Mutating a nanobody against a DUF1877 family protein

An isoleucine sits on a helix of our target, a DUF1877 family protein from Paenibacillaceae, offering its hydrophobic side chain to a nanobody binder. All structures and outcomes that follow are model predictions, with no experiment behind them.

Target sequence: MGMIGIYLAVHKEQIEQLAQGELLMEDMALDAFESLDIDKAWQAIHYVLCEDIHNGAPPMGYVVPMLDDQGLEFSEFGSFYLNHEQVIEASIAISAISEAAFRERYSLADLVENAVYPVVSDEDEQEFFDYLYANFVEIGRFYSKAATEGNGIIFYVS

Starting nanobody: EVQLQASGGGFVQPGGSLRLSCAASGYTISNSIMGWFRQAPGKEREFVSAISSGDDPITYYADSVKGRFTISRDNSKNTVYLQMNSLRAEDTATYYCAPLVLVGGYSSEESEDYWGQGTQVTVSS

The predicted pose of the binder on its target:
């Protein structure tokens, strides 16, 4: 029905194998990895942080990573990796963004004007903010744990 | 119960130095990424510095303090330090320490209990 953003926490050595083509995602038991499902929030969060729906400058571009030079061949809508160092950098950056700072970046009008997924109609401004921010908080928890445990990240849209 | 206690603040003239300490209780920092943050009156809390876990830790600094501040840790004392040199008026703030896993991704309201009292640094101009 909708396009769902999913994160996997993957040990940094496996991330390097994936990056080098020595391991393929199709050969991994994905349900064995810690995961986070951020529903349809991925493109809007990326836009709030990066003012673009694609790529994004580090470290904010690492939060919902869709970096052209870090793609993986998996899923119909794209898969991307972050190495352990990038996860640490992103975790630090996320921890520095307060709810107030996130709200200052947030503009429902801009999301609607630029047709940012999943905004397709008259959204309630506060409810959509709460939806995005709740998922942003969960990303921060996921990244902090991944960083602490020596992991990189795979992000994909399903 | 997790508590992070920052100490070592004080009054100092511009160009002076201070060393902050952050002692943790109820939480073992050895496998944690530890961070220093600061908050000036009327402003949001901002990132200052972080240090990764492990034997060869990686250090991170906000651009505004890079080259002047040095973060370090002593896992045997469950303590993180921030050496602040060449202090400036804009460094005046309350300084806090926390592990990223306890404050990262939490709303301000959810993480408030972990920040503790902080320690005041005042650089007279």
């Amino acid at each position: 029905m909708g396009m769902i953003g999913i994160y996997l926490a993957v040990h940094k050595e496996q991330i390097e194998q994936l990056a080098q083509g020595e391991l393929l995602m199709e050969d991994m038991a994905l349900d064995a990895f810690e995961s986070l499902d951020i529903d349809k929030a991925w493109q809007a969060i990326h836009y709030v942080l990066c003012e673009d729906i694609h790529n994004g400058a580090p470290p904010m571009g690492y939060v919902v990573p869709m970096l052209d030079d870090q793609g993986l061949e998996f899923s119909e809508f794209g898969s991307f990796y972050l190495n352990h160092e990038q996860v640490i950098e992103a975790s630090i950056a996320i921890s520095a963004i307060s709810e107030a700072a996130f709200r200052e970046r947030y503009s429902l009008a801009d999301l609607v004007e630029n047709a940012v997924y999943p905004v397709v109609s008259d959204e309630d401004e506060q409810e959509f903010f709460d939806y995005l921010y709740a998922n942003f908080v969960e990303i921060g928890r996921f990244y902090s744990k991944a960083a602490t445990e020596g992991n990189g990240i795979i992000f994909y849209v399903s | 119960e997790v508590q992070l206690q920052a100490s070592g603040g004080g009054f100092v003239q511009p160009g002076g130095s201070l060393r902050l300490s952050c002692a943790a209780s109820g939480y073992t920092i050895s496998n944690s990424i530890m961070g220093w943050f600061r908050q000036a009156p009327g402003k949001e809390r901002e990132f200052v510095s972080a240090i990764s876990s492990g034997d060869d830790p990686i250090t991170y600094y906000a651009d505004s303090v890079k080259g002047r501040f040095t973060i370090s840790r002593d896992n045997s004392k469950n303590t993180v330090y921030l050496q602040m040199n060449s202090l400036r008026a804009e460094d005046t703030a309350t300084y806090y320490c926390a592990p990223l896993v306890l404050v990262g991704g939490y709303s301000s309201e959810e993480s408030e209990d972990y920040w503790g009292q902080g320690t005041q640094v005042t650089v007279s101009s």

Numbering runs sequentially along each chain, without an antibody scheme, and that isoleucine is target I92. At the start, binder F47 and Y60 from the framework, A50 from CDR2 and L100 from CDR3 gather around it, while binder E110 forms a salt bridge with target R141. Each step mutates the parent, meaning the best binder so far, and is compared with it.

Step 1. Q: What does S107→M + S108→L do in CDR3? A: The pair is computed to be unfavorable, and the parent stays. Binder S107 only grazes target E99 and Y133, and S108 grazes target S98. With the larger side chains, no reliable binding arrangement emerges. Hydrophobic groups may suit this largely polar edge poorly, though neither mutation is tested alone.

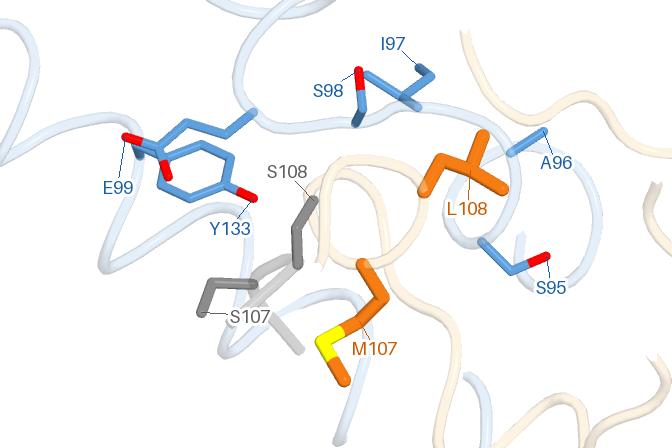
S107→M + S108→L laid onto the parent's pose, with old side chains in gray, new ones in orange and target residues, including S98, E99 and Y133, in blue. Here and below, any dashes link polar atoms that lie close in one sampled model; only those that persist from model to model count as bonds in the text.

Step 2. Q: How about G104→D + S107→H, in the same loop? A: The predicted effect is negative. Binder G104 lies lightly against target S95, G140, R141 and S144, and S107 makes only faint contact. One might expect aspartate to pair with that arginine, but the variant cannot be placed with confidence, so no new contacts explain the result.

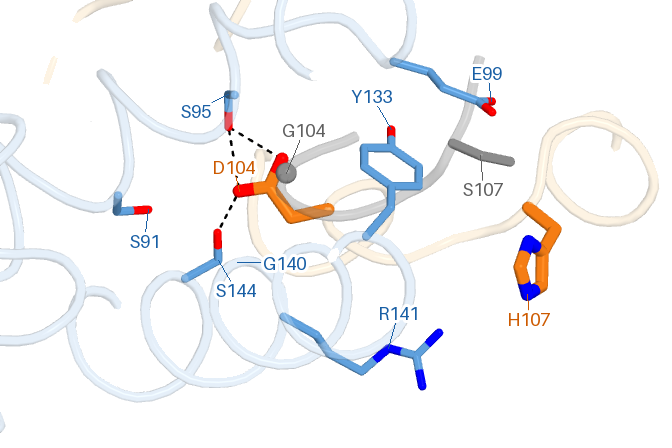
G104→D + S107→H with target S95, E99, Y133, G140, R141 and S144.

Step 3. Q: What follows from L100→F + S108→D in CDR3? A: This combination is computed to be unfavorable. Binder L100 rests on target S91 and I92 and makes a backbone hydrogen bond to target S144, whereas the variant has no dependable pose. The ring may fit the leucine's space badly, but the new charge at peripheral position 108 could also matter.

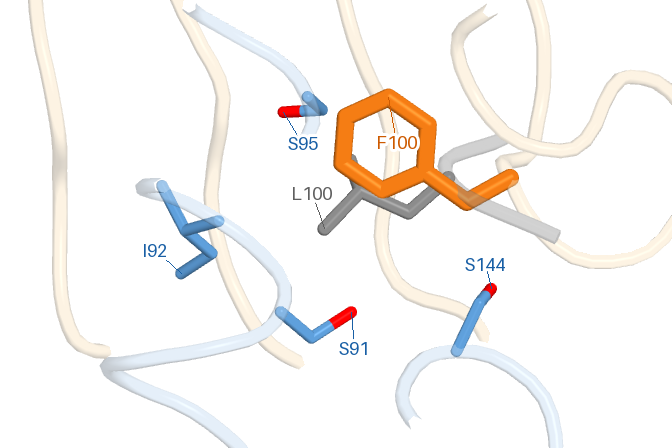
L100→F with target S91, I92, S95 and S144.

Step 4. Q: Suppose we introduce two serines, A50→S + G104→S? A: Their predicted effect is negative, so the starting design remains the parent. Binder A50 touches target I92 and G104 skims the surface near target S95, but the variant's placement is uncertain. A hydroxyl beside the hydrophobic isoleucine is one possible cost, which we cannot separate from the change at 104.

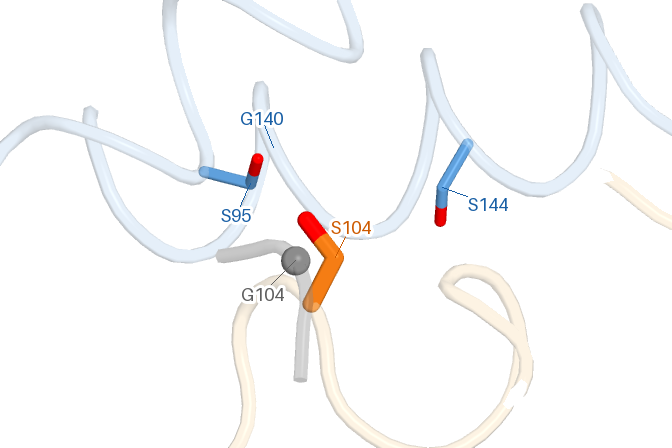
G104→S with target S95, G140 and S144.

Step 5. Q: What do you expect of S52→Y + D113→Q, in CDR2 and CDR3? A: The pair is computed to be favorable, and both mutations enter the parent. Binder S52 has no lasting contact, whereas tyrosine reaches target H84 and I88. Position 113 makes no steady contact either way, so the ring is the likelier cause, though it is not isolated. Elsewhere, binder V101 gains target K145 and binder Y106 leaves target R141.

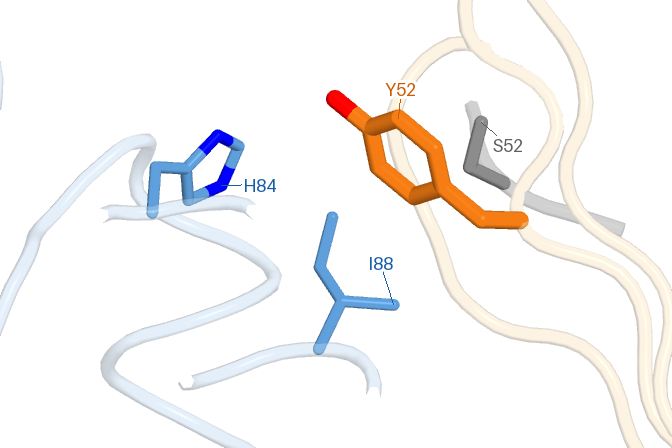
S52→Y with target H84 and I88.

Step 6. Q: What does Y106→W do in CDR3? A: The predicted effect is about neutral, and the parent keeps tyrosine. Binder Y106 now lies against target S95. Tryptophan preserves that contact and adds a hydrogen bond to the serine's backbone. An extra hydrogen bond need not bring a net gain, perhaps because both partners give up bonds to water.

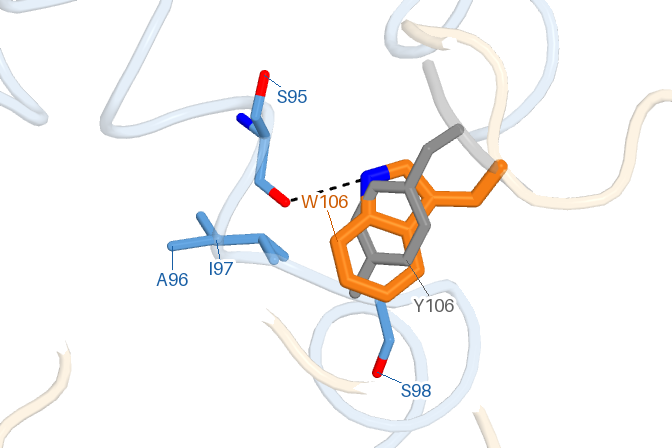
Y106→W with target S95, A96, I97 and S98.

Step 7. Q: And I33→L, an exchange of isomers in CDR1? A: It is computed to be unfavorable. Binder I33 spans target I88 and I92 in this parent, while leucine holds only I92. With size and hydrophobicity nearly unchanged, the position of the branch probably matters for reaching both.

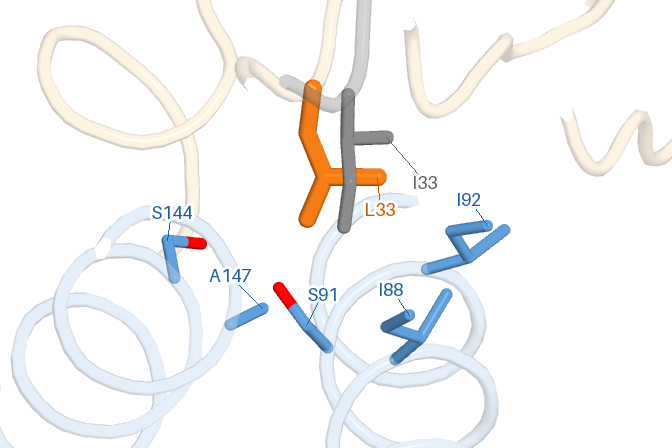
I33→L with target I88, I92 and A147.

Step 8. Q: How does the unbranched I33→M compare? A: Its predicted effect is negative, so isoleucine stays. Methionine keeps target I88 and I92 and adds target A147, but the salt bridge from binder E110 to target R141 disappears. That loss, or the cost of ordering a flexible side chain, may outweigh the added packing.

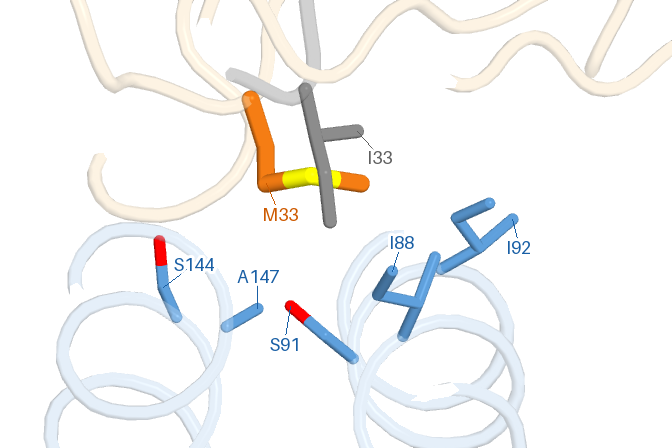
I33→M with target I88, I92 and A147.

Step 9. Q: What happens with Y52→L + S107→H? A: Together they are computed to be strongly unfavorable. The binder gives up the ring that covers target H84 and I88, and no trustworthy pose remains. Leucine may be a poor substitute for that flat surface. However, S107→H, near target E99 and Y133, also appears in the setback of step 2 and could share the blame.

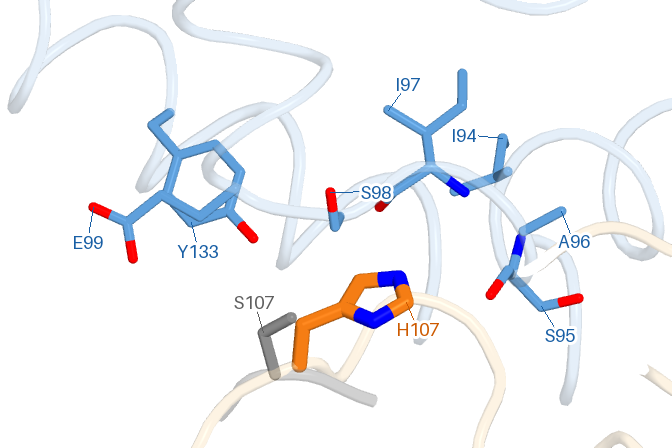
S107→H with target S98, E99 and Y133.

Step 10. Q: Where does L100→I + Y106→R take us? A: The predicted effect is negative, and neither is kept. Binder L100 now contacts target I92 and S95, while isoleucine retains only S95. At binder position 106, a ring resting on target S95 becomes a positive charge near target R141. Both lost packing and charge repulsion are plausible causes.

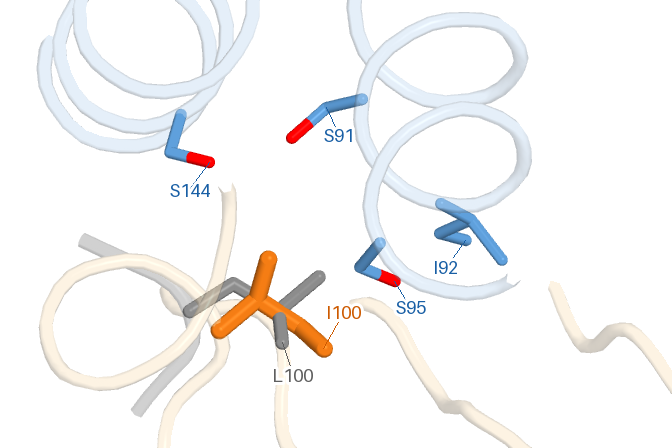
L100→I with target S91, I92, S95 and S144.

Step 11. Q: What about G104→T by itself? A: It is computed to be strongly favorable and gives us a new parent. Glycine merely brushes target R141, whereas threonine hydrogen-bonds to target S95 and packs against target S95 and G140. Binder Y106 also regains target R141. Threonine's hydroxyl and methyl groups seem well matched to a surface of small residues, and its branching may steady the loop.

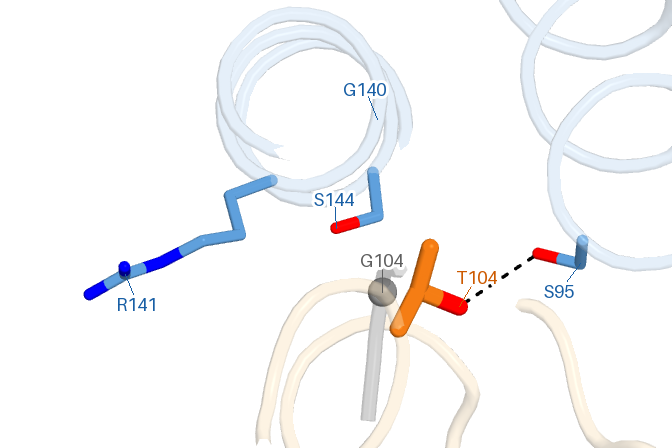
G104→T with target S95, G140, R141 and S144.

Step 12. Q: What comes of A50→W + G105→M, in CDR2 and CDR3? A: The predicted effect is strongly negative. Tryptophan keeps alanine's contact with target I92 and adds packing and a hydrogen bond at target S95. Methionine reaches target K145, where glycine only skims target V137 and R141. Yet the binder shifts: its I33 loses target I88, and its F47 and L100 lose target I92. The added bulk probably displaces the existing fit.

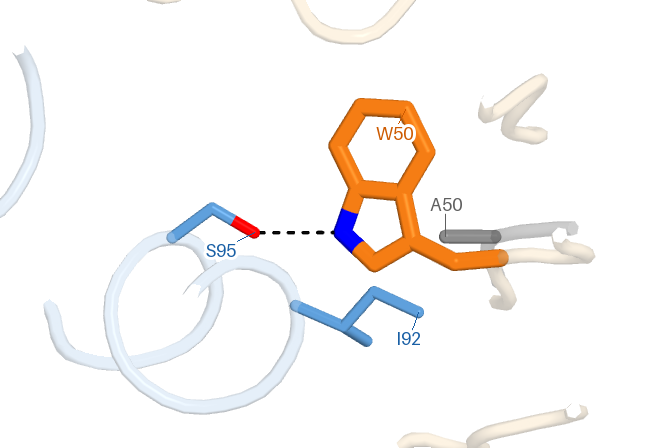
A50→W with target I92 and S95.

Step 13. Q: What if L100→Q puts an amide in the interface? A: The change is computed to be strongly unfavorable. Glutamine hydrogen-bonds to target S91, S95 and S144 and still lies against S95, but gives up leucine's hold on target I92. Binder V101 also loses target K145, and binder T104 its hydrogen bond to target S95. The new polar contacts apparently cannot repay those losses.

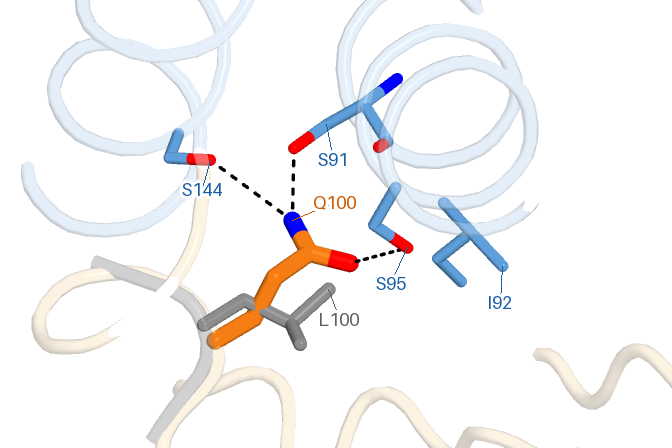
L100→Q with target S91, I92, S95 and S144.

Step 14. Q: How does I58→A fare in CDR2? A: A large negative effect is predicted. Binder I58 leans on target E85 and I88, while alanine makes no persistent contact, and binder V101 loses target S144 as well. The isoleucine's reach likely helps seat the whole nanobody.

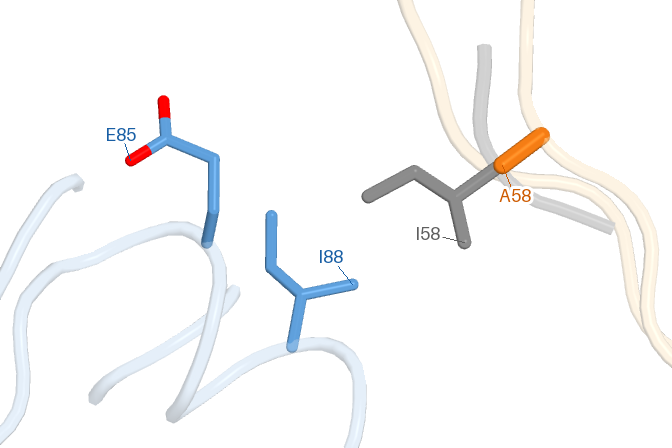
I58→A with target E85 and I88.

Step 15. Q: What of L100→N, close to leucine in shape? A: It is computed to be highly unfavorable. Leucine's packing on target I92 and S95 gives way to a complex with no convincing arrangement. Taken with glutamine, this suggests that a polar amide cannot stand in for hydrocarbon here.

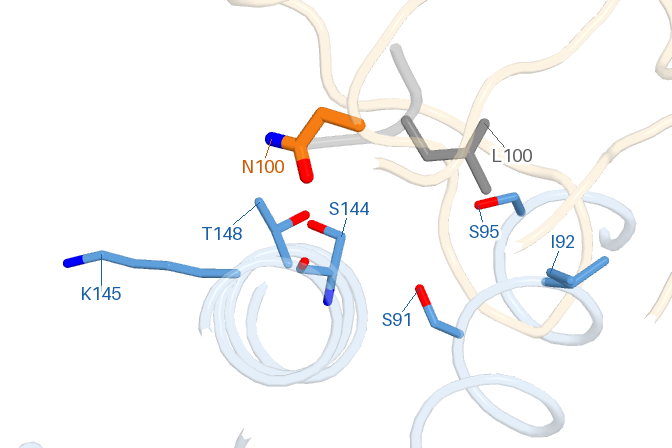
L100→N laid onto the parent's pose, with target S91, I92, S95 and S144.

Step 16. Q: And the aromatic L100→Y? A: The predicted effect is strongly negative, so leucine stays. Where the parent's side chain fits against target I92 and S95, the variant cannot be reliably positioned. The ring may be too large or rigid, which would also fit the phenylalanine in step 3.

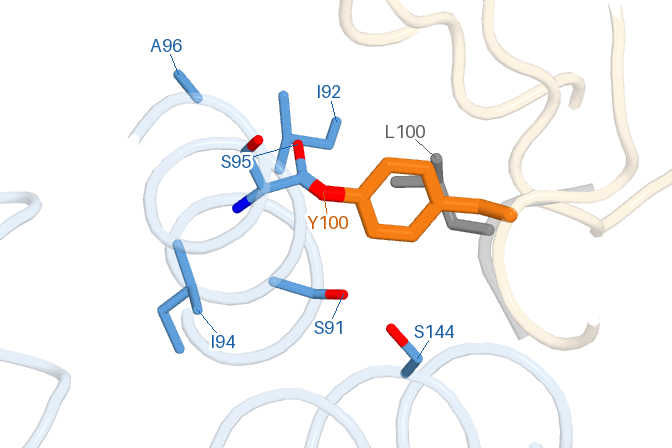
L100→Y with target S91, I92, S95 and S144.

Step 17. Q: What does T104→A do? A: This mutation is computed to be very unfavorable, and threonine is retained. Alanine loses the hydrogen bond to target S95 and the packing on target S95 and G140, leaving only glancing contact with target R141 and S144. The gain in step 11 therefore seems to need more than simply replacing a flexible glycine.

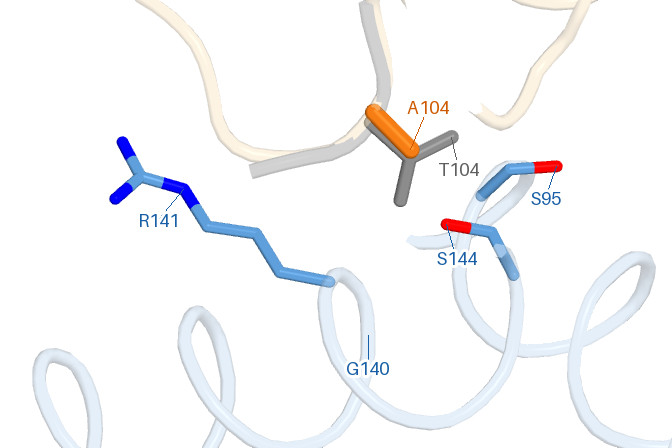
T104→A with target S95, G140, R141 and S144.

Step 18. Q: What would you guess for Y27→F + A50→H, in CDR1 and CDR2? A: Their predicted effect is strongly negative, and the parent stands. Binder Y27 scarcely meets target T148, while A50 sits directly on target I92. The variant's pose is too uncertain to read. A larger, polar histidine against that isoleucine is the natural suspect, although the pairing leaves this unproven.

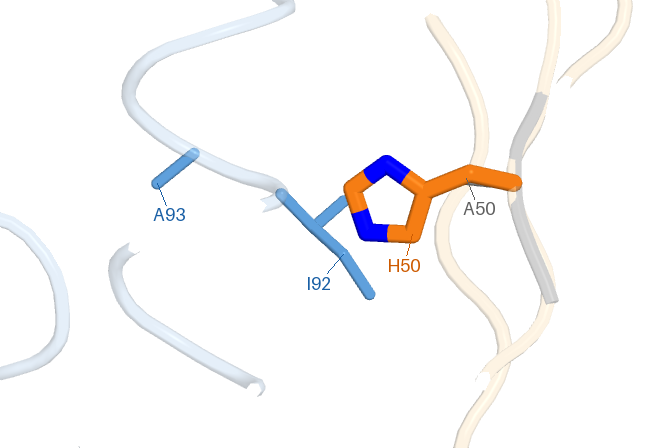
A50→H laid onto the parent's pose, with target I92 and A93.

The best design overall comes from step 11. It carries S52→Y + G104→T + D113→Q and is computed to be far more favorable than the start, with a confidently predicted interface.

Final nanobody: EVQLQASGGGFVQPGGSLRLSCAASGYTISNSIMGWFRQAPGKEREFVSAIYSGDDPITYYADSVKGRFTISRDNSKNTVYLQMNSLRAEDTATYYCAPLVLVTGYSSEESEQYWGQGTQVTVSS

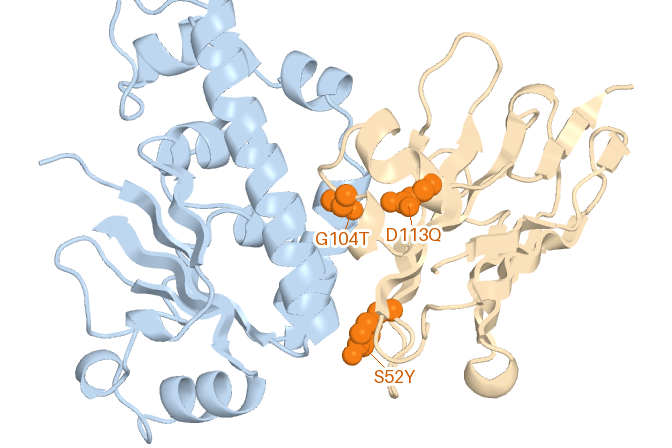
The whole final complex, with the target in pale blue, the binder in pale orange and its changed side chains Y52, T104 and Q113 as orange spheres.

What, then, does this target want? The predictions favor a closely fitted hydrophobic cover over target I88 and I92. Binder I33, F47, A50, Y60 and L100 surround target I92, while binder I33, Y52 and I58 cover target I88, the latter two extending to target H84 and E85. Shape matters within that cover: isoleucine is preferred at 33 and 58, and leucine at 100. A small residue at 50 and an aromatic one at 52 also appear favored, though that evidence comes from paired mutations.

Beside this patch, the predictions favor threonine at binder position 104, hydrogen-bonded to target S95 and packed against target G140. Binder V101 lies on target S144 and K145, and binder Y106 on target R141. Tryptophan is tolerated at 106 in an earlier parent, without benefit.

The predictions argue against amides or rings at binder position 100 and against trimming 58 or 104 to alanine. More tentatively, they disfavor bulk or polarity at 50, a positive charge near target R141, and larger replacements for binder S107 and S108. Added contacts tend not to pay when they cost the existing packing on the target's two isoleucines.